Interviewer: Our target is the four helix bundle protein from Polyangium fumosum.

Target sequence: MPACSGGARPSRPRRPRASRSGRLRAVRGFASQPCTTLRARAWDRGPRSGKEVAMALKIYSVTIEMLRRLRPVIEKIGGKDANLADQLRRAATSVPLNLHEGAYSQGRNERARWHTAMGSAAEVRACLDVAEALGYVEAVDHGLRDSLDHIIATLYRLTQR

Starting minibinder, our first baseline: DDDDDARLFFRMFRFLFREFSRRIFRFLKRFDDGDDDETVRIALKLLFRFFRSFFRQVSYALQ

The two are predicted to dock like this:
């Protein structure tokens, strides 16, 4: 069964240099998923569908509104814990930027960008949870939390289908 | 279909809980100096928050 090697994309079009440069074998290709993740869930199903692109574009506006609502929260956290606020700010801006970049990429790069956006969205939620648990902010607005849950679920479907 | 829904639920839980655990563990390590009731209280709050968000996320994913 040559299915695992079916990727037969013989060229390595993206990385000219090999492993030595990896800070770490790091899973930079974390989303690239070679045959070792052999679940038939097709991380490599060919071009993105029009439904996926439409879903990504629709949720993009939700991510931008999330940023707007996060501004005052980030400022308030920053008065108590600058490192947490910076972490939240970087994660939050990363979500729409990677979502947008994925919509204009193809193949593995598309899903890698959306997978990064998903990780960033999960980090936003974690930062907010920590800030509330430590008392830096009062309970974050329900609508903001709901939007974040919606964003994460949508990105999960975009990256795990 | 119940089997497909259960499969989605389990896959989402495994993925999202792993992400949650990895990030929260690092935050909780920062407060390990006073390994006391406050650390446990914070951890329980974060866990309750995770599950509340998780069920909402699953609900959206099933739509």
């Amino acid at each position: 069964m040559p299915a695992c090697s079916g990727g037969a994309r013989p060229s390595r079009p993206r990385r000219p240099r090999a492993s030595r440069s990896g800070r770490l074998r790091a899973v930079r290709g974390f989303a690239s998923q070679p045959c070792t993740t052999l679940r038939a869930r097709a991380w490599d199903r060919g071009p993105r569908s029009g439904k996926e692109v439409a879903m990504a574009l629709k949720i993009y506006s939700v991510t931008i509104e999330m940023l707007r609502r996060l501004r005052p929260v980030i400022e308030k956290i920053g008065g108590k814990d600058a490192n947490l606020a910076d972490q939240l700010r970087r994660a939050a801006t990363s979500v729409p930027l990677n979502l947008h970049e994925g919509a204009y990429s193809q193949g593995r790069n598309e899903r890698a960008r959306w997978h990064t956006a998903m990780g960033s969205a999960a980090e936003v939620r974690a930062c907010l949870d920590v800030a509330e648990a430590l008392g830096y902010v009062e309970a974050v607005d329900h609508g903001l939390r709901d939007s974040l849950d919606h964003i994460i679920a949508t990105l999960y479907r975009l990256t795990q289908r | 279909d119940d089997d497909d829904d259960a499969r989605l639920f389990f896959r989402m839980f495994r993925f999202l809980f792993r992400e949650f655990s990895r990030r929260i563990f690092r935050f909780l390590k920062r407060f390990d100096d006073g390994d006391d009731d406050e650390t446990v209280r914070i951890a329980l709050k974060l866990l309750f928050r995770f599950f509340r968000s998780f069920f909402r996320q699953v609900s959206y994913a099933l739509q």

Every structure and binding effect we discuss is a computer prediction, not a laboratory measurement. Take Y60I with A61W, near the end of the binder's helix 2. Do these substitutions improve binding to the target?

Designer: No, they are predicted to make binding worse, so the starting design remains the baseline. Its Y60 hydrogen-bonds to the target's D146 and lies against D146, D149 and H150. A61 makes a backbone hydrogen bond to the target's R157. The model gives no reliable placement for either new side chain. One likely factor is that isoleucine has neither tyrosine's ring nor its hydroxyl, but A61W could also contribute.

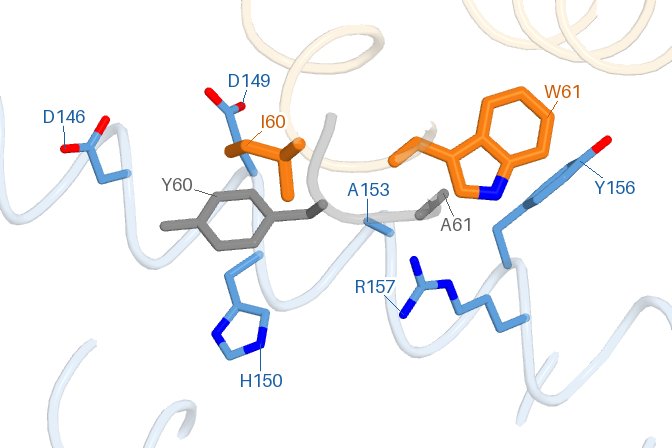
Y60I and A61W in close-up, with old side chains gray, new ones orange and target residues, including D146, D149, H150 and R157, blue. Dashes in these pictures mark polar contacts in a single prediction; some don't hold up in repeat predictions, and the text doesn't count them.

Interviewer: Next is F20Y in helix 1 with Q57M in helix 2. Does this pair confer improved recognition of the target?

Designer: Yes, predicted recognition improves by a large margin, and both substitutions are carried into the new baseline. F20 only grazes the target's R125, whereas Y20 rests against R125 and D129 and hydrogen-bonds to D129. Q57 gives up its hydrogen bond to D149, but M57 keeps the contacts with D149 and I152, and the binder's S53 now hydrogen-bonds to D149. Tyrosine's added hydroxyl probably helps beside an acidic residue, though the two changes can't be separated.

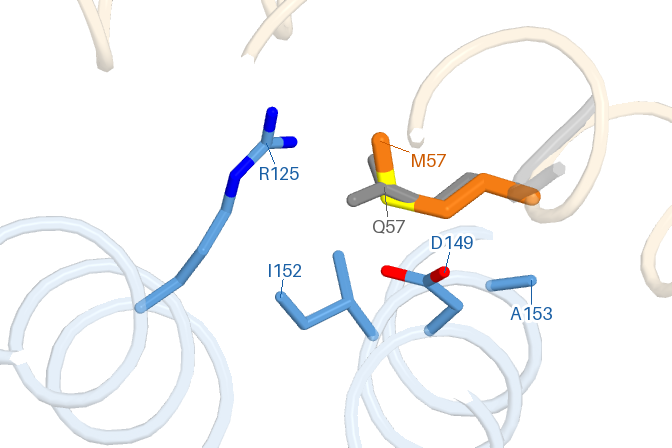
Q57M in close-up, with the target's R125, D149, I152 and A153.

Interviewer: From that baseline, I24L in helix 1 comes with S53A in helix 2. What consequence do they have for the binding of the binder to the target?

Designer: Binding is expected to become far weaker, so the baseline stands. S53 hydrogen-bonds to the target's D149, while I24 has only light contact with A126 and V130. The new contacts can't be read with confidence. Alanine has no hydroxyl to replace serine's hydrogen bond, which may account for part of the loss. I24L may matter too.

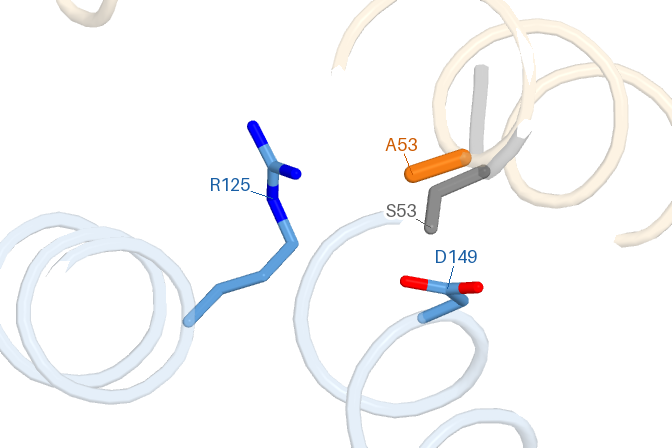
S53A in close-up, with the target's R125 and D149.

Interviewer: Position 53 changes again in S53I, this time with L16I in helix 1. Does the pair disrupt the binder's association with the target?

Designer: Yes, association is predicted to be severely disrupted, and the baseline is kept. L16 lightly touches the target's M118 and I152, and S53 has its hydrogen bond to D149. Neither isoleucine is placed dependably. Like alanine, isoleucine can't make serine's side-chain hydrogen bond, a plausible cost next to an aspartate. L16I could still share the blame.

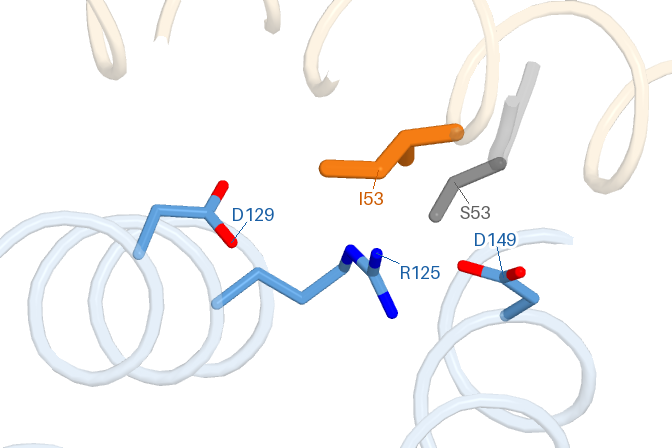
S53I in close-up, with the target's R125, D129 and D149.

Interviewer: Now M12F in helix 1 and Y60W in helix 2. Do they improve binding to the target?

Designer: No, they are predicted to make binding much worse, and the baseline doesn't change. M12 sits against the target's Y156, while Y60 holds its hydrogen bond to D146 and its contacts with D149 and H150. The variant's contacts at both positions are unresolved. Tryptophan keeps an aromatic ring but is bulkier and lacks tyrosine's hydroxyl, which may hurt here. M12F is an equally open suspect.

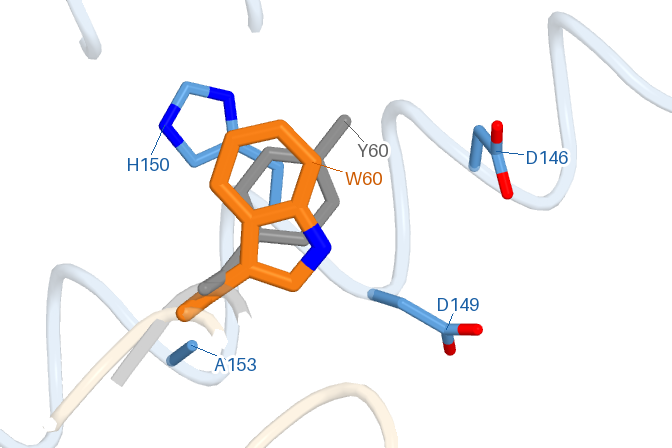
Y60W in close-up, with the target's D146, D149, H150 and A153.

Interviewer: Two helix 1 substitutions follow, I24R and R30F. Do they confer improved recognition of the target?

Designer: No, recognition is predicted to worsen greatly, so neither is kept. The baseline's R30 forms a salt bridge with the target's D81, and I24 lightly touches A126 and V130. Neither replacement has a lasting contact with the target, and Y20 also loses R125 and D129. New contacts from M12, M57 and A61 evidently don't compensate. Phenylalanine can't replace arginine's charge, but how much that matters isn't clear from this pair.

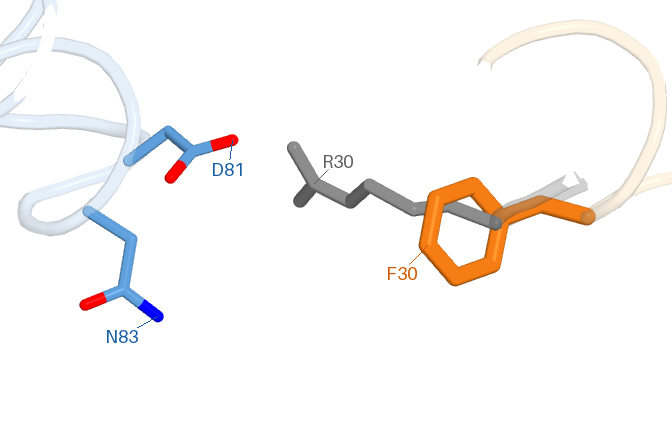
R30F in close-up, with the target's D81 and N83.

Interviewer: S53I returns, now with Q63E at the binder's tail. What consequence does this variant have for the binding of the binder to the target?

Designer: Binding is computed to become far weaker, leaving the baseline in place. S53 again stands to lose its hydrogen bond to the target's D149. Q63 uses its backbone to hydrogen-bond to R157. The model can't position either replacement securely. The missing serine hydroxyl is again a reasonable explanation, but Q63E changes charge and can't be excluded on this evidence.

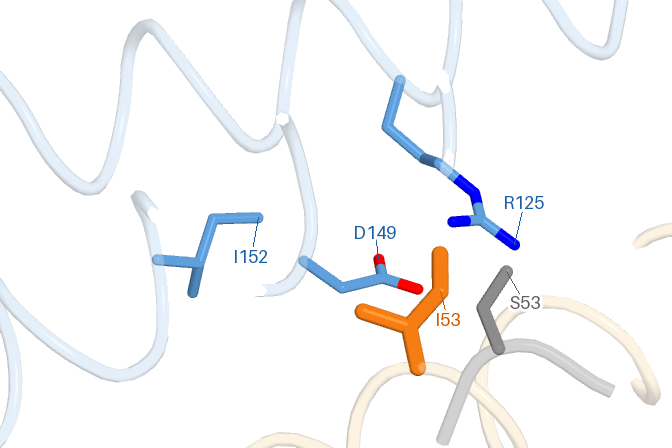
S53I in close-up, with the target's R125, D149 and I152.

Interviewer: R49W and Y60N are both in helix 2. Do they disrupt the binder's association with the target?

Designer: Yes, association is predicted to be strongly disrupted, and the baseline holds. R49 forms a salt bridge with the target's E132 and touches D129, though it also lies near the like-charged R145. W49 contacts D129, E132 and A133 but can't form that salt bridge. N60 merely grazes D149, losing the contacts with D146 and H150. Lost charge pairing is a likely contributor, alongside the smaller side chain at 60.

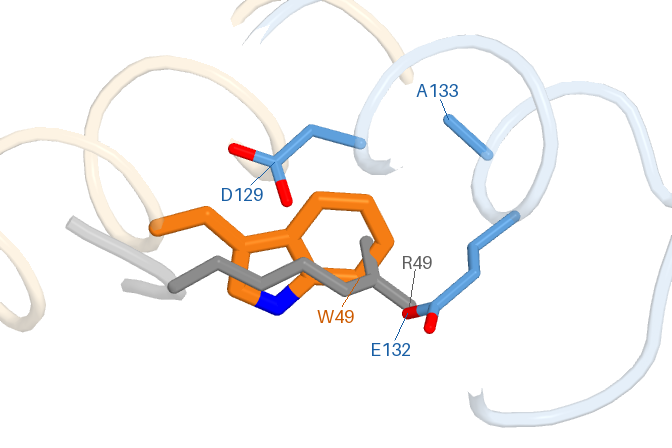
R49W in close-up, with the target's D129, E132 and A133.

Interviewer: How about F27Y in helix 1 with R56Y in helix 2? Do they improve binding to the target?

Designer: No, the prediction is much worse binding, so the baseline is retained. F27 presses against the target's V130, and R56 forms a salt bridge with D149. What the two tyrosines do at the interface is uncertain. Tyrosine can't supply arginine's positive charge opposite D149, which may be one cost. F27Y also puts a hydroxyl near a greasy residue, so the pair doesn't reveal which change matters more.

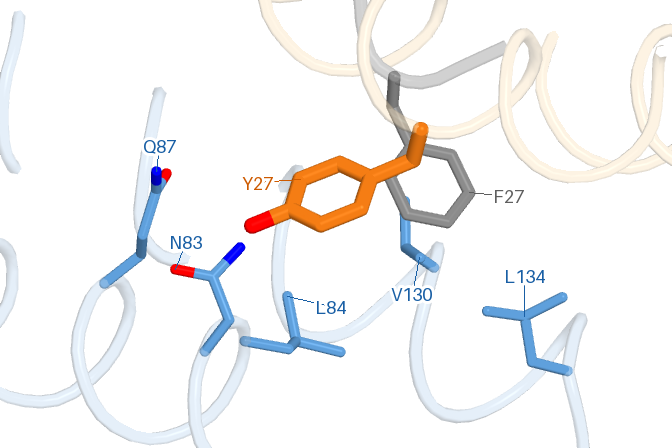
F27Y in close-up, with the target's N83, L84, Q87, V130 and L134.

Interviewer: M12V is in helix 1, and Q63H is at the tail. Do they confer improved recognition of the target?

Designer: No, recognition is predicted to worsen sharply, and the baseline stays. M12 lies against the target's Y156, and Q63's backbone hydrogen-bonds to R157. Neither new residue has a trustworthy modelled position. Valine is shorter than methionine and may reach Y156 less well, but Q63H prevents a firm assignment.

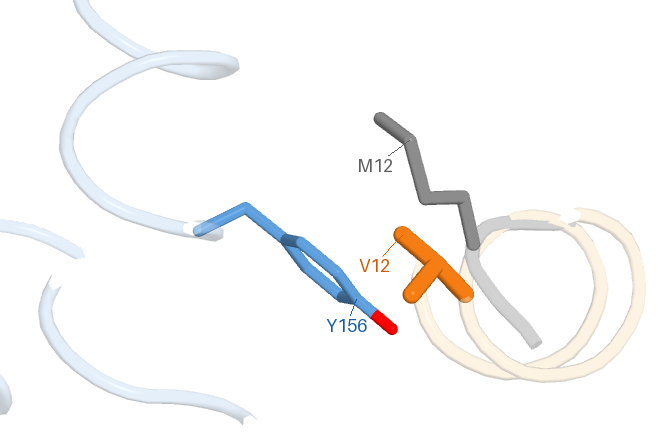
M12V in close-up, with the variant laid onto the earlier design's pose and the target's Y156 shown.

Interviewer: Next come R11E in helix 1 and Y60Q in helix 2. What consequence do they have for the binding of the binder to the target?

Designer: Binding is predicted to become far weaker, so both are dropped. R11's side chain hydrogen-bonds to the backbone of the target's R161, and Y60 has its contacts with D146, D149 and H150. The replacements' contacts are unclear. Glutamine is polar but has no aromatic ring, so polarity alone may not be enough at position 60. R11E remains a possible cause as well.

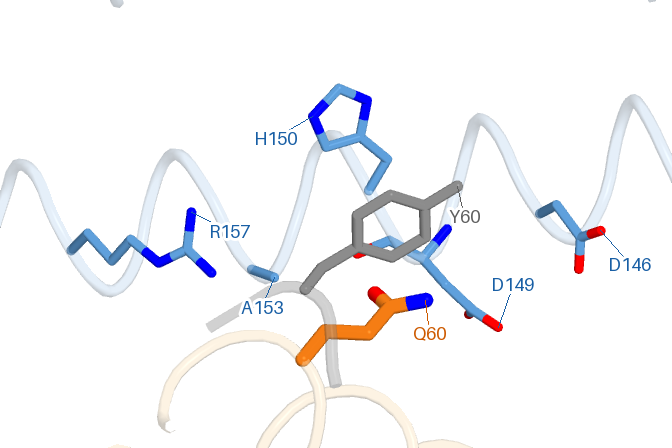
Y60Q in close-up, with the target's D146, D149, H150, A153 and R157.

Interviewer: Positions 24 and 30 change together again, as I24F and R30E. Do they disrupt the binder's association with the target?

Designer: Yes, association is predicted to be badly disrupted, and the baseline remains. R30 pairs with the target's D81, while I24 has its light contact with A126 and V130. The model leaves both new side chains uncertain. Glutamate would bring negative charge toward an aspartate, which should be unfavorable, but the larger ring at 24 may also do harm.

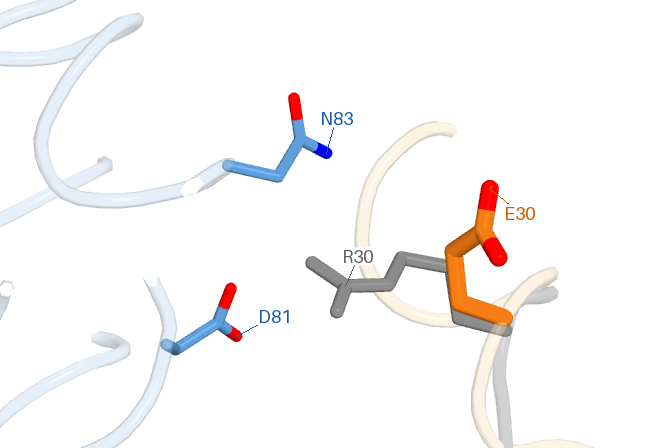
R30E in close-up, with the variant laid onto the earlier design's pose and the target's D81 and N83 shown.

Interviewer: R23E in helix 1 is joined by A61E in helix 2. Do they improve binding to the target?

Designer: No, binding is predicted to be much worse, and neither is carried forward. R23 forms a salt bridge with the target's E123, and its side chain hydrogen-bonds to the backbone of G119. E23 instead sits near E123 with the same charge, despite a new hydrogen bond to Q87. E61 gains a salt bridge with R157, and S53 loses its bond to D149. Repulsion at E123 is the likeliest reason, though A61E isn't tested alone.

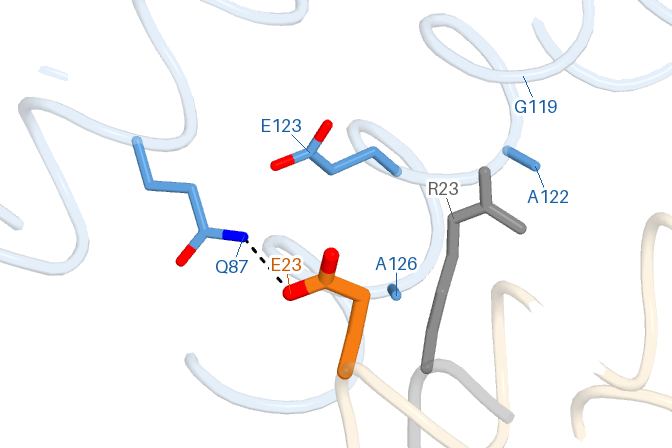
R23E in close-up, with the target's Q87, G119, A122, E123 and A126.

Interviewer: F27I and F31I are one turn apart on helix 1. Do they confer improved recognition of the target?

Designer: Yes, predicted recognition improves, and both join the baseline. F27 touches the target's V130, while I27 reaches A126, C127 and V130. I31 keeps F31's contact with L134. Nearby, M12, I24 and L28 gain contacts, although R30 loses its salt bridge with D81. The compact, greasy isoleucines seem to suit this nonpolar patch, with the credit shared between them.

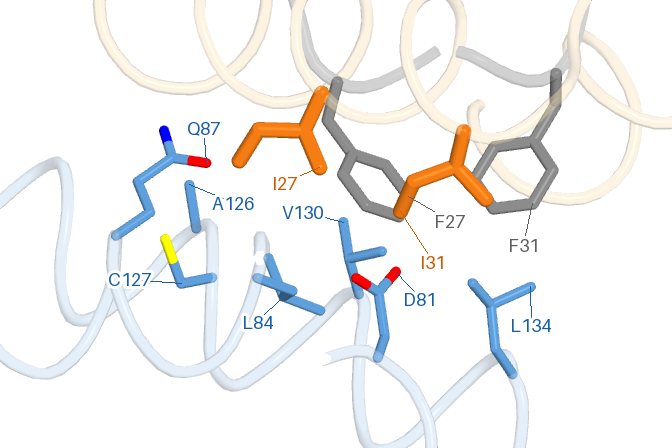
F27I and F31I in close-up, with the old binder laid onto the new pose and target residues including A126, C127, V130 and L134.

Interviewer: Now Y20W and D32F, also in helix 1. What consequence do they have for the binding of the binder to the target?

Designer: Binding is predicted to become stronger, so both enter the baseline. W20 keeps Y20's hydrogen bond to the target's D129 and its contact with R125. D32 has no lasting contact with the target, whereas F32 meets L134. Swapping a charged side chain for a greasy one probably helps beside leucine, but the benefit can't be divided between the substitutions.

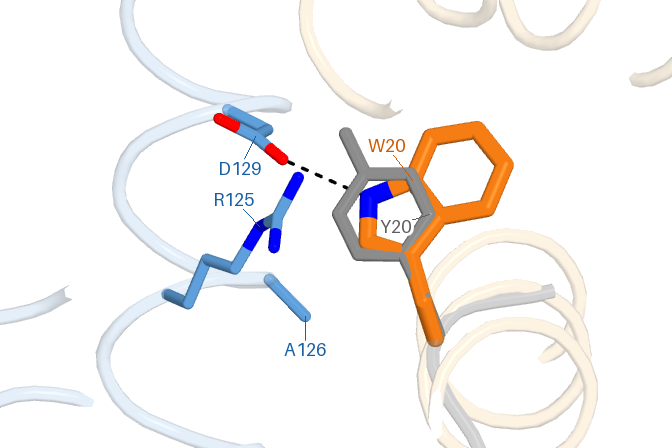
Y20W in close-up, with the target's R125, A126 and D129.

Interviewer: F17Y and K29R are in helix 1 too. Do they disrupt the binder's association with the target?

Designer: No, association is predicted to be essentially unaffected, and the baseline is left as it is. Neither position has a steady contact with the target before or after. R23 exchanges its salt bridge with the target's E123 for a hydrogen bond to the backbone of G119. Both substitutions are chemically mild, which fits the small effect.

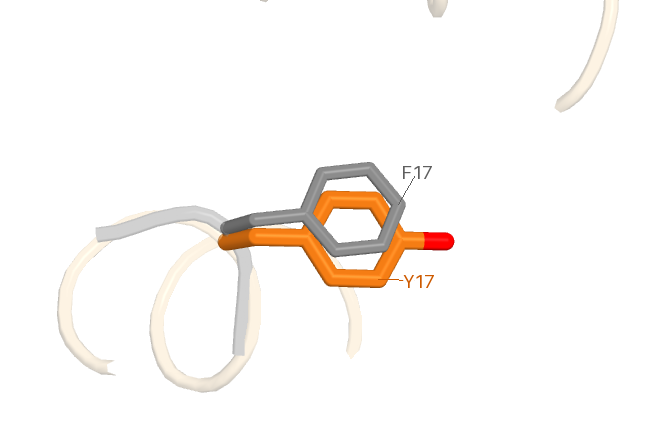
F17Y in close-up, with no target residue near enough to be drawn.

Interviewer: F25Y is in helix 1 and F48G in helix 2. Do they improve binding to the target?

Designer: No, the prediction is roughly neutral, so the baseline doesn't move. Both positions lie away from the target in both designs. The nearby changes are small: R49 gains contact with the target's E132, and R56 loses some with D146. Distance from the interface probably explains the result.

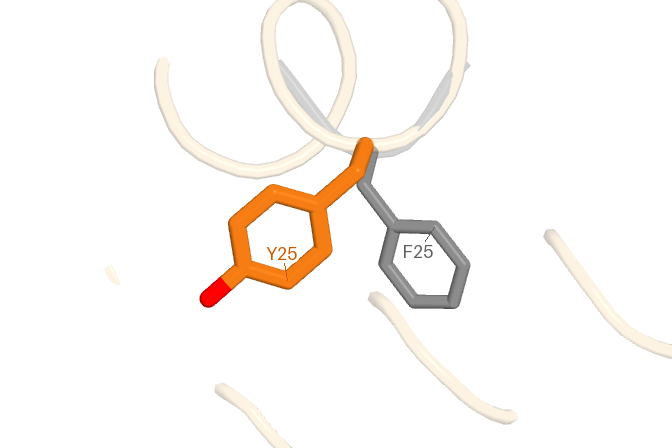
F25Y in close-up, with no target residue near enough to be drawn.

Interviewer: Q63E reappears, now with F13M in helix 1. Do they confer improved recognition of the target?

Designer: No, recognition is predicted to be about the same, and the baseline is unchanged. Position 13 doesn't touch the target. E63 loses Q63's backbone hydrogen bond to R157 and keeps only a faint contact, so that bond seems to matter little here. This also makes S53I the likelier culprit in its earlier pairing with Q63E, although the baseline was different then.

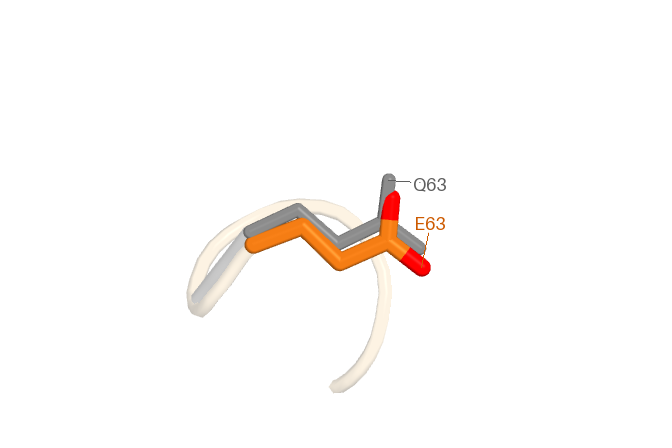
Q63E in close-up, with no target residue near enough to be drawn.

Interviewer: M12F is back, paired with F54L in helix 2. What consequence do they have for the binding of the binder to the target?

Designer: Binding is predicted to become far weaker, so the baseline survives. M12 touches the target's Y156 and makes a backbone hydrogen bond to it. F12 touches I152 and Y156, but that hydrogen bond disappears, as does S53's bond to D149. Position 54 has no steady target contact, so M12F is the likelier cause. The bulkier, more rigid ring may fit poorly, though the contacts alone don't explain so large a drop.

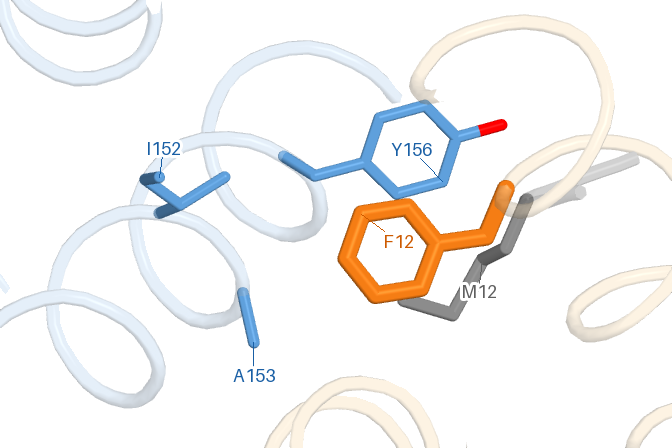
M12F in close-up, with the target's I152, A153 and Y156.

Interviewer: Which design is the overall best?

Designer: The one that includes Y20W and D32F. Relative to the start, it carries F20W, F27I, F31I, D32F and Q57M, and its predicted binding is far stronger.

Final design: DDDDDARLFFRMFRFLFREWSRRIFRILKRIFDGDDDETVRIALKLLFRFFRSFFRMVSYALQ

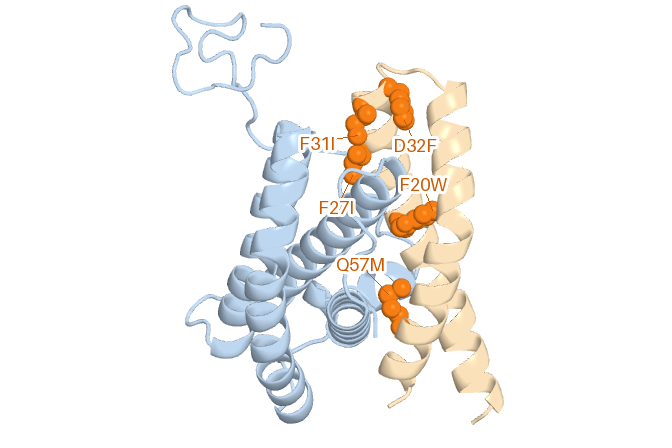
The whole final complex, with the target pale blue, the binder pale orange and the side chains that differ from the start shown as orange spheres.

Interviewer: So what does this target want from a binder?

Designer: The predictions favor a greasy stripe on helix 1 and a polar, positively charged edge on helix 2. On helix 1, isoleucines at 27 and 31 and phenylalanine at 32 suit the target's nonpolar patch around A126, V130 and L134. Position 20 favors an aromatic residue that can also hydrogen-bond to D129: tyrosine, then tryptophan, each arrived in an improved design, though never alone. Methionine is the safest choice at 12, since phenylalanine and valine both appear only in much weaker variants.

On helix 2, the target presents acidic residues: D129, E132, D146 and D149. Arginines at 49 and 56 answer that charge, and S53 adds a hydrogen bond to D149. M57 belongs to the best design, but its own share is unknown. Y60 seems to need both its ring and its hydroxyl, because isoleucine, tryptophan, asparagine and glutamine all accompany losses.

The main things to avoid are negative charge at 23, facing E123, and greasy replacements at 53. I24 is best left alone: leucine, arginine and phenylalanine all coincide with large losses, but always beside another suspect change. R30's salt bridge with D81 looks dispensable, since a better design loses it, yet R30F and R30E still appear in poor variants. Positions 13, 17, 25, 29 and 48 face away from the target and tolerate the substitutions tried, so changes there offer little predicted gain.